# Fitting a nanobody to a ParD antitoxin

The nanobody covers a helical surface of a type II toxin-antitoxin system ParD family antitoxin from Rhodomicrobium, where aromatic and aliphatic side chains lie among charged, mostly acidic ones.

Target sequence: MSNTTRFSVSLNNDKGAALRALVESGVYPSLSSAFDSAVDHLLELERQRKAWWEEIARRCDEAEAHPERLLSLEEFVRGLEEQIEQDEAGMPA

Starting nanobody: QVQLQESGGGLVQPGGSLRLSCAASGSISSFAFMGWYRQPPGKQREWVATIWKRGGINYADSVKGRFAISRDNAKNTVYLQMNDLKPEDTAVYYCNALSKDGRSWGQGTQVTVSS

The two are predicted to dock like this:
Amino acid sequence: MSNTTRFSVSLNNDKGAALRALVESGVYPSLSSAFDSAVDHLLELERQRKAWWEEIARRCDEAEAHPERLLSLEEFVRGLEEQIEQDEAGMPA
Amino acid sequence: QVQLQESGGGLVQPGGSLRLSCAASGSISSFAFMGWYRQPPGKQREWVATIWKRGGINYADSVKGRFAISRDNAKNTVYLQMNDLKPEDTAVYYCNALSKDGRSWGQGTQVTVSS
């Protein structure tokens, strides 16, 4: 009994063609191996996003509990929002 | 993804009052914060007020004592009570929120303070 999970998915045609080309050229030995690698990368990106959010949440909790430690609350809030916007723009879709 | 919808803007005379509302599509009790920004005509967007996850509140110096932010977790809504309004409060007011799903902005509501 294999230790596998089966899914049925649809891909954008351009992505499907690119994956088939990677298998045909030998970059991956099979479509399944290409998906396994893609899932590993996806899971690592989600782990990084979760860790990032936990740090942002800690900074917000600290700011709320100790507003006297901030030089400017306006700048803290604006800086957090700008940082989040930059991080989201740099992330793969 | 969290959706925000502002309401309550309008035309008001100096010294008047107005209450803005911002309804969220998700449970606001788990957000890191919600708040209000405003963009006066021809100027950059500026911070107005923030209400934090555990109920802490902060205001910009220019509105302190005149504006009050509050929330109703059961209705997933944040309010901005604006009193003693002045012509310099004229702006498009934007609701903002930060959750685990990222940042969200409303589309804005116009507040005009004019004689």

All structures and outcomes here come from computed predictions of the interface, not from measurements of binding. Numbering is sequential along each chain. Each mutant is built on the incumbent, the best design so far. Substituted residues always belong to the binder, and their contact partners to the target.

## F33->W, W52->M

Problem: F33 in CDR1 touches target C60 and L80, while binder W52 in CDR2 meets C60, A63, E64, F76 and V77. How do a larger ring and a flexible chain fare?

Solution: The mutant comes out behind in the prediction, with no reliable placement. Either substitution may disturb the fit around target C60.

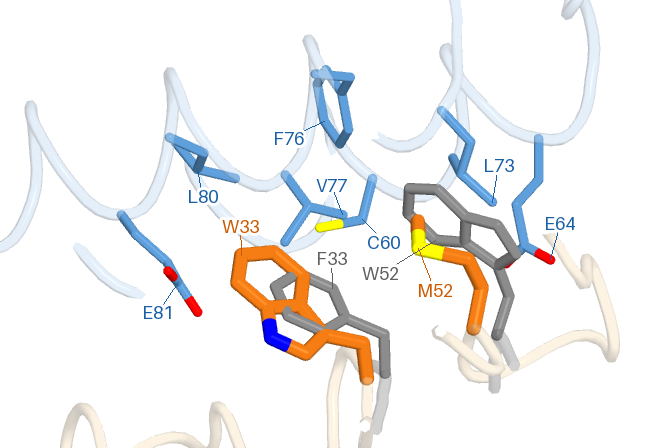
W52->M and F33->W near target C60 and V77, with old side chains gray, new ones orange and target residues blue. Here and below, any dashes link polar atoms that lie close in one sampled model; the description keeps to bonds found in a majority of the models.

## F33->L, S99->W, G102->S

Problem: F33 lies against target C60 and L80; in CDR3, S99 grazes W53 and G102 grazes E88. What follows from moving bulk into CDR3?

Solution: The prediction puts this mutant behind. Its pose is uncertain, so contacts cannot explain why.

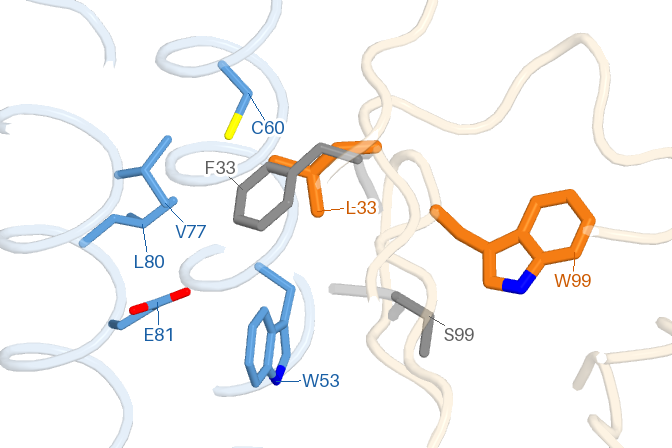
F33->L and S99->W beside target W53, C60 and L80.

## F33->Y, K100->P, D101->Y

Problem: F33 contacts target C60 and L80, K100 contacts W53, and D101 has no regular partner. What do two tyrosines and a proline do?

Solution: They come out ahead and are carried forward. Y33 keeps C60 and hydrogen-bonds to E81. P100 rests on W53 and bonds through its backbone to R49, which Y101 also touches. Tyrosine plausibly suits position 33 because nonpolar surface borders an acid there, though no substitution is tested alone.

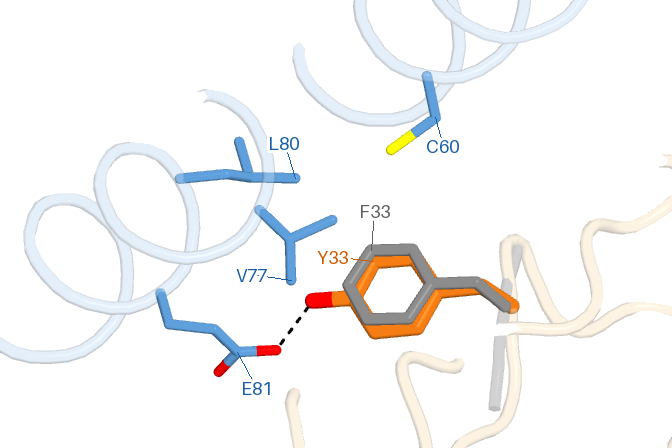
F33->Y among target C60, V77, L80 and E81.

## G55->A, L98->E

Problem: G55 in CDR2 makes a backbone hydrogen bond to target E64, and L98 in CDR3 touches W53 and I84. How are a methyl group and an acid received?

Solution: This mutant falls far behind, without a dependable pose. Burying glutamate among nonpolar residues is probably costly, and alanine may strain the loop.

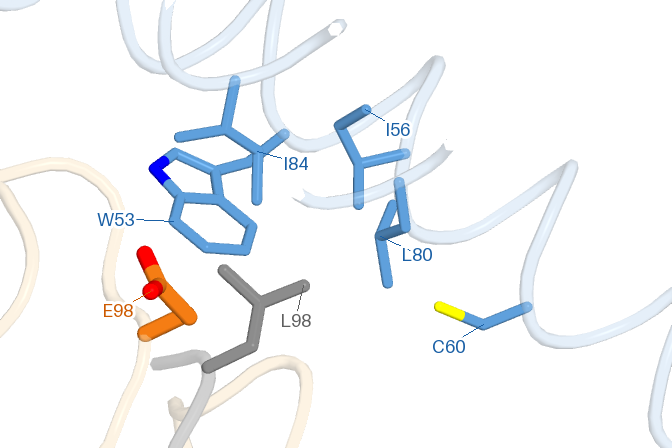
L98->E beside target W53, I56 and I84.

## P100->T, Y101->R

Problem: P100 engages target R49 and W53, and Y101 leans on R49. What happens with two more polar residues?

Solution: The mutant moves ahead and becomes the incumbent. T100 meets A57, while R101 finds no lasting partner. Binder K53 takes over from R54 in a salt bridge to target D61, and Y33 reaches V77, so the gain may reflect a wider adjustment.

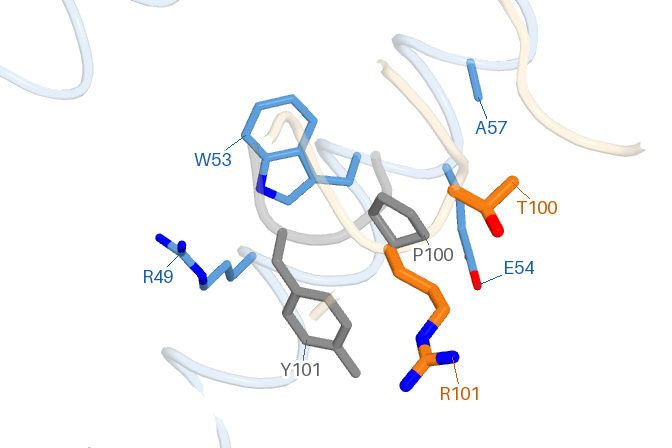
P100->T and Y101->R near target R49, W53 and A57.

## W52->R, G55->K, Y59->R

Problem: Binder W52 covers target C60, E64, L73, F76 and V77, while G55 and Y59 brush E64 and E74 respectively. How does a more positive CDR2 fare?

Solution: It lands far behind in the prediction, with no settled pose. Nearby acids apparently cannot compensate for losing a ring on a largely hydrophobic patch.

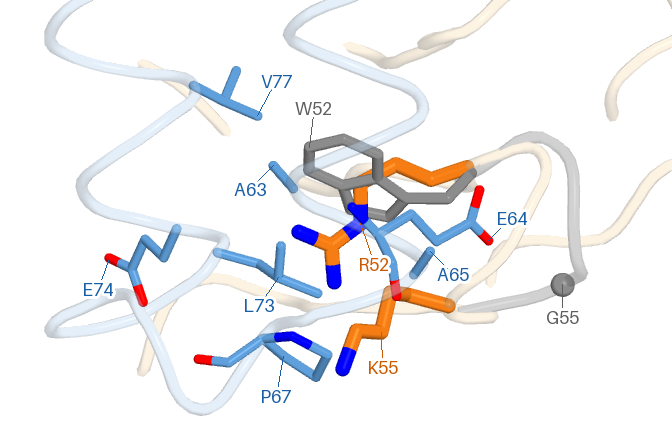
W52->R and G55->K, overlaid on the earlier design's pose, near target E64, L73 and V77.

## Y33->F, T100->K

Problem: Y33 touches target C60 and V77 and hydrogen-bonds to E81; T100 touches A57. What does restoring both starting residues do?

Solution: The mutant comes out far behind. F33 retains only C60, K100 meets W53, and binder Y37 now bonds to E81. Losing the hydroxyl at 33 is a likely cost, although lysine may contribute.

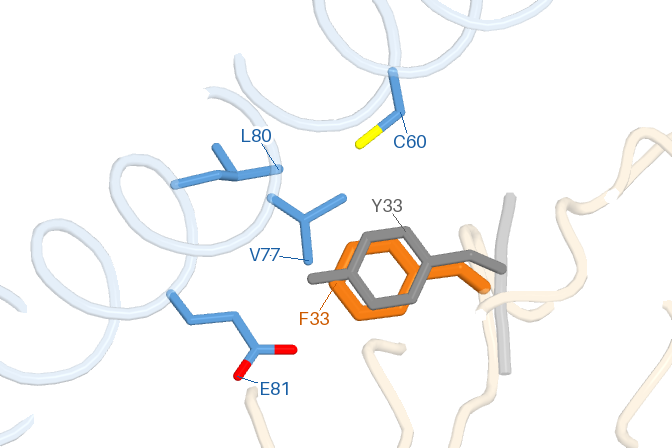
Y33->F beside target C60, V77 and E81.

## A32->R, W52->L

Problem: A32 in CDR1 sits against target C60, and binder W52 spans the patch around F76. What comes of enlarging one and shrinking the other?

Solution: The pair trails far behind, and its placement is unresolved. Arginine may crowd C60, and leucine may cover the patch poorly.

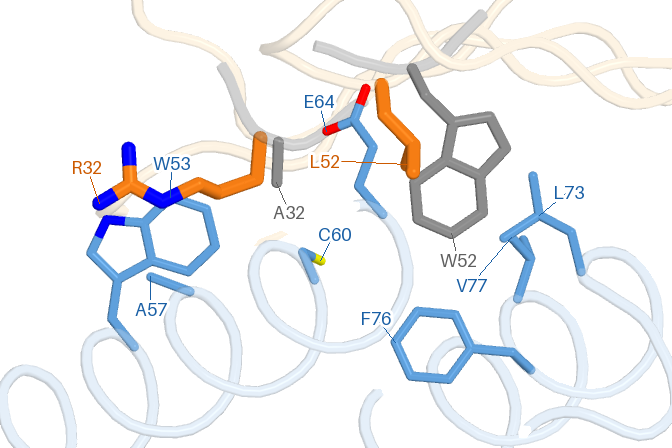
W52->L and A32->R near target C60, F76 and V77.

## W52->Y, T100->N, R103->W

Problem: Binder W52 occupies that same patch and T100 meets A57. R103 in CDR3 touches target W53 and I84 and pairs with E81, E85 and E88. How do their replacements compare?

Solution: They come out far behind, with no trustworthy pose. The contacts cannot show which substitution is responsible.

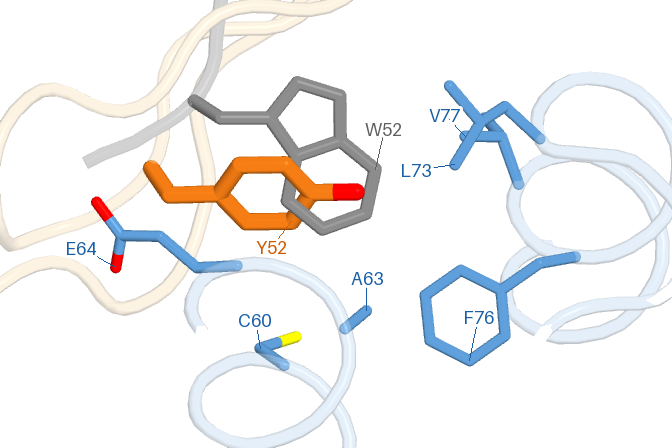
W52->Y among target E64, L73, F76 and V77.

## W52->H, Y59->H, L98->W

Problem: Binder W52 lies over target F76 and V77, Y59 skims E74, and L98 meets W53, I56 and A57. What do two histidines and a tryptophan bring?

Solution: The prediction leaves the mutant far behind and cannot place it firmly. Histidine may be too polar at 52, or tryptophan too bulky at 98.

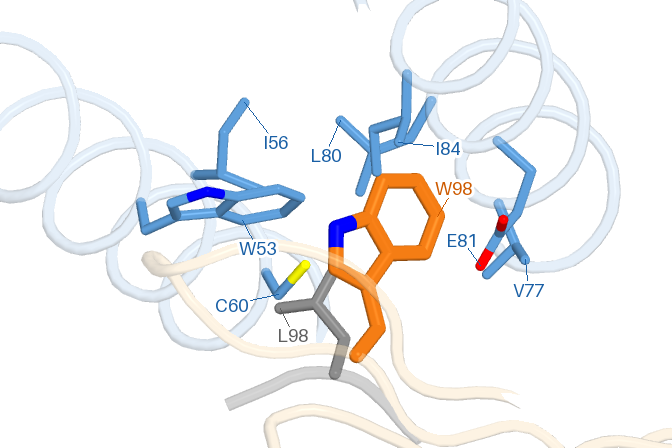
L98->W, overlaid on the earlier design's pose, near target W53, I56 and L80.

## Y33->W, R54->V, N96->H, S99->I

Problem: Y33 and N96 hydrogen-bond to target E81, R54 bonds with D61 and E64, and S99 brushes W53 and A57. How does this change across all three loops fare?

Solution: It finishes far behind, lacking a clear pose. Disrupted polar contacts with the target's acids are a plausible cause.

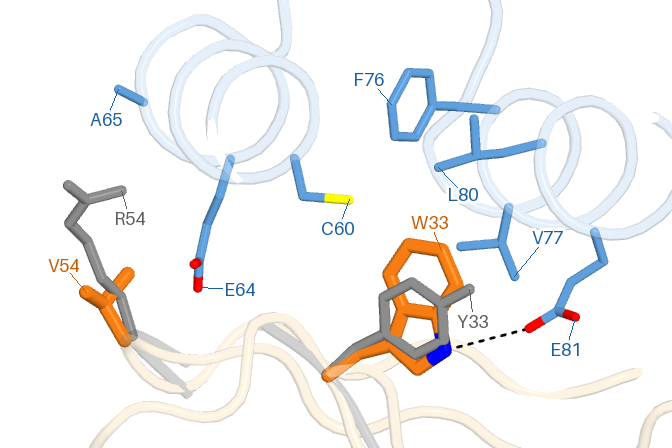
Y33->W and R54->V near target C60, E64 and E81.

## N58->I, T100->P

Problem: N58 in CDR2 lightly contacts target L73 and E74, and T100 rests on A57. What do nonpolar replacements do?

Solution: They come out behind. I58 meets L73, P100 regains R49 and W53, and the salt bridge to target D61 passes from binder K53 to R54. These exchanges do not clearly explain the loss.

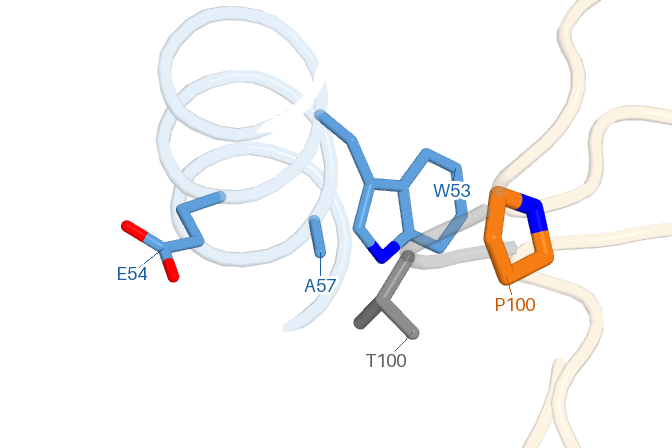
T100->P beside target W53, E54 and A57.

## R101->Y, R103->L

Problem: R101 has no stable partner, while R103 touches target W53 and I84 and forms salt bridges with E81, E85 and E88. What happens without these arginines?

Solution: The mutant pulls ahead, and both substitutions stay. Y101 grazes R49 and E88; L103 lies along E81 and E85, its backbone bonding to E88. Binder Y37 and G56 regain hydrogen bonds to E81 and E64 respectively. Salt bridges exposed to water often contribute little, which may explain why these are dispensable.

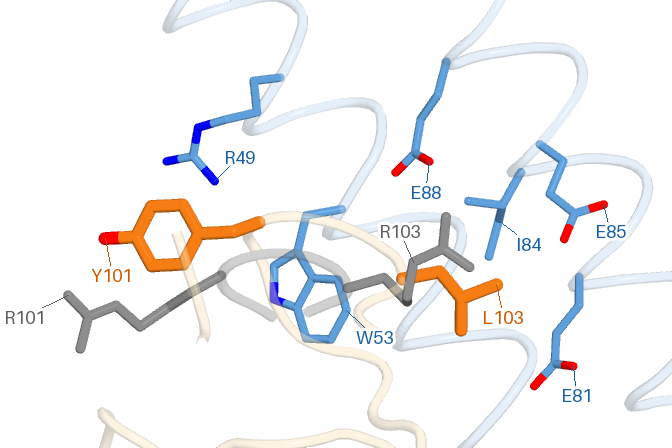
R103->L and R101->Y near target R49, E81, E85 and E88.

## Y101->D, L103->K

Problem: Y101 just reaches target R49 and E88, and L103 contacts E81, E85 and E88. How do charges fare here?

Solution: The mutant drops far behind. D101 forms a salt bridge with K50, but K103 touches W53 and E81 without forming one, and binder L98 loses I84. The new charges may not repay the cost of shedding water.

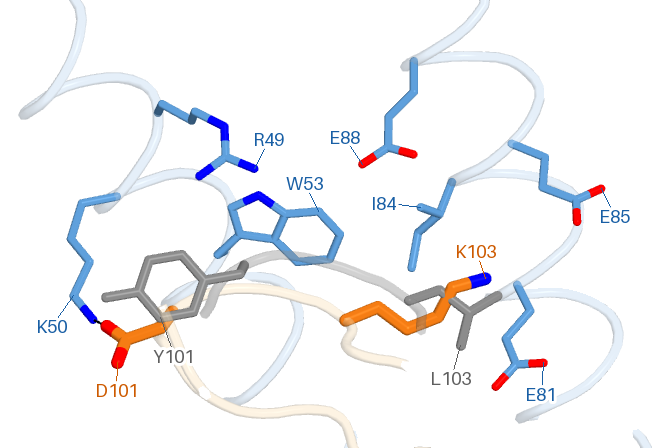
L103->K and Y101->D near target K50, W53 and E81.

## W52->F, N58->E, L98->M, T100->P

Problem: Binder W52 covers the patch around target F76, N58 touches L73, and L98 meets W53, I56 and I84. T100 now engages R49 and W53. What does replacing all four do?

Solution: This mutant comes out ahead and takes over as incumbent. F52 keeps the patch except C60, E58 keeps L73, and P100 holds R49 and W53. M98 reaches target W52, I56, L80 and I84. Flexible methionine may fit this hydrophobic surface better, but the credit cannot be divided.

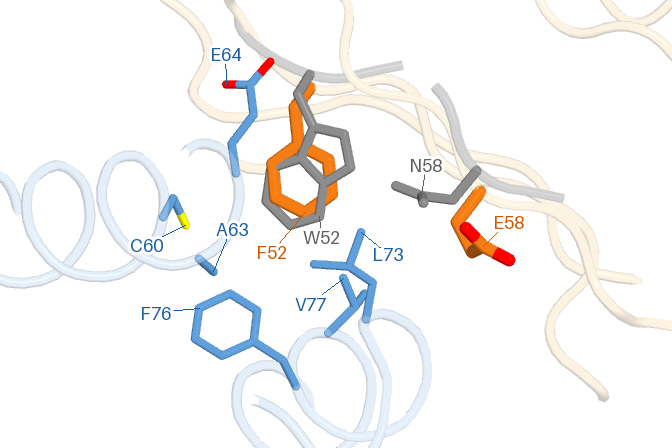
W52->F and N58->E near target L73, F76 and V77.

## G56->Y, G102->M

Problem: The backbone of G56 in CDR2 bonds to target E64, and G102 brushes target W52. What follows when both gain large side chains?

Solution: The prediction puts the mutant far behind, with no convincing pose. Either loop may need glycine's small size or backbone freedom.

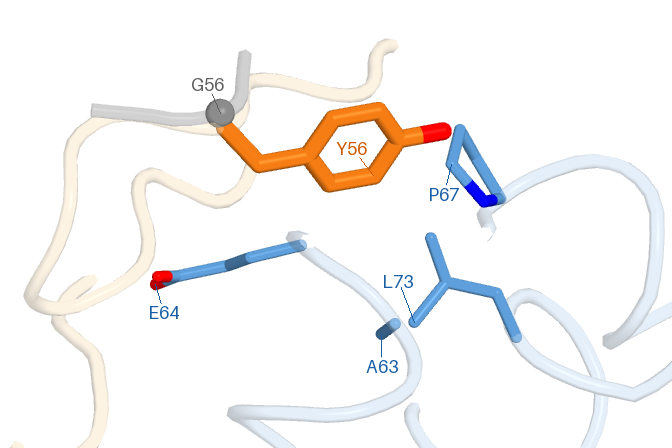
G56->Y beside target A63, E64, P67 and L73.

## What this target wants

The best design carries F33->Y, W52->F, N58->E, L98->M, K100->P, D101->Y and R103->L. It comes out far ahead of the start in the prediction, with moderate confidence in its modelled interface.

Final nanobody: QVQLQESGGGLVQPGGSLRLSCAASGSISSFAYMGWYRQPPGKQREWVATIFKRGGIEYADSVKGRFAISRDNAKNTVYLQMNDLKPEDTAVYYCNAMSPYGLSWGQGTQVTVSS

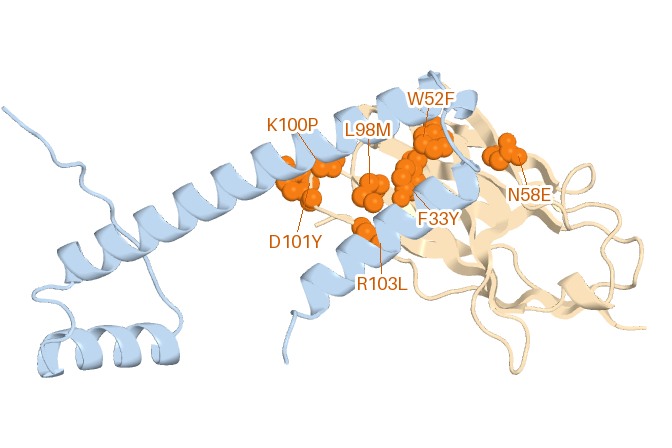
The final complex, with the target pale blue, the binder pale orange and side chains that differ from the start as orange spheres.

The predictions favor a hydrophobic center on the binder: phenylalanine or tryptophan at 52 against target L73, F76 and V77, and methionine or leucine at 98 against I56 and I84. Around it, they favor tyrosine at 33, joining binder Y37 and N96 in hydrogen bonds to target E81, and arginine at 54 followed by two glycines, facing D61 and E64. In CDR3, proline or threonine serves at 100 depending on context, alongside tyrosine at 101 and leucine at 103.

They disfavor mutants with a more polar or nonaromatic residue at 52, tryptophan at 33 or 98, an acid at 98, or replacements for the CDR2 glycines. Since every mutant combines substitutions, these preferences remain inferences.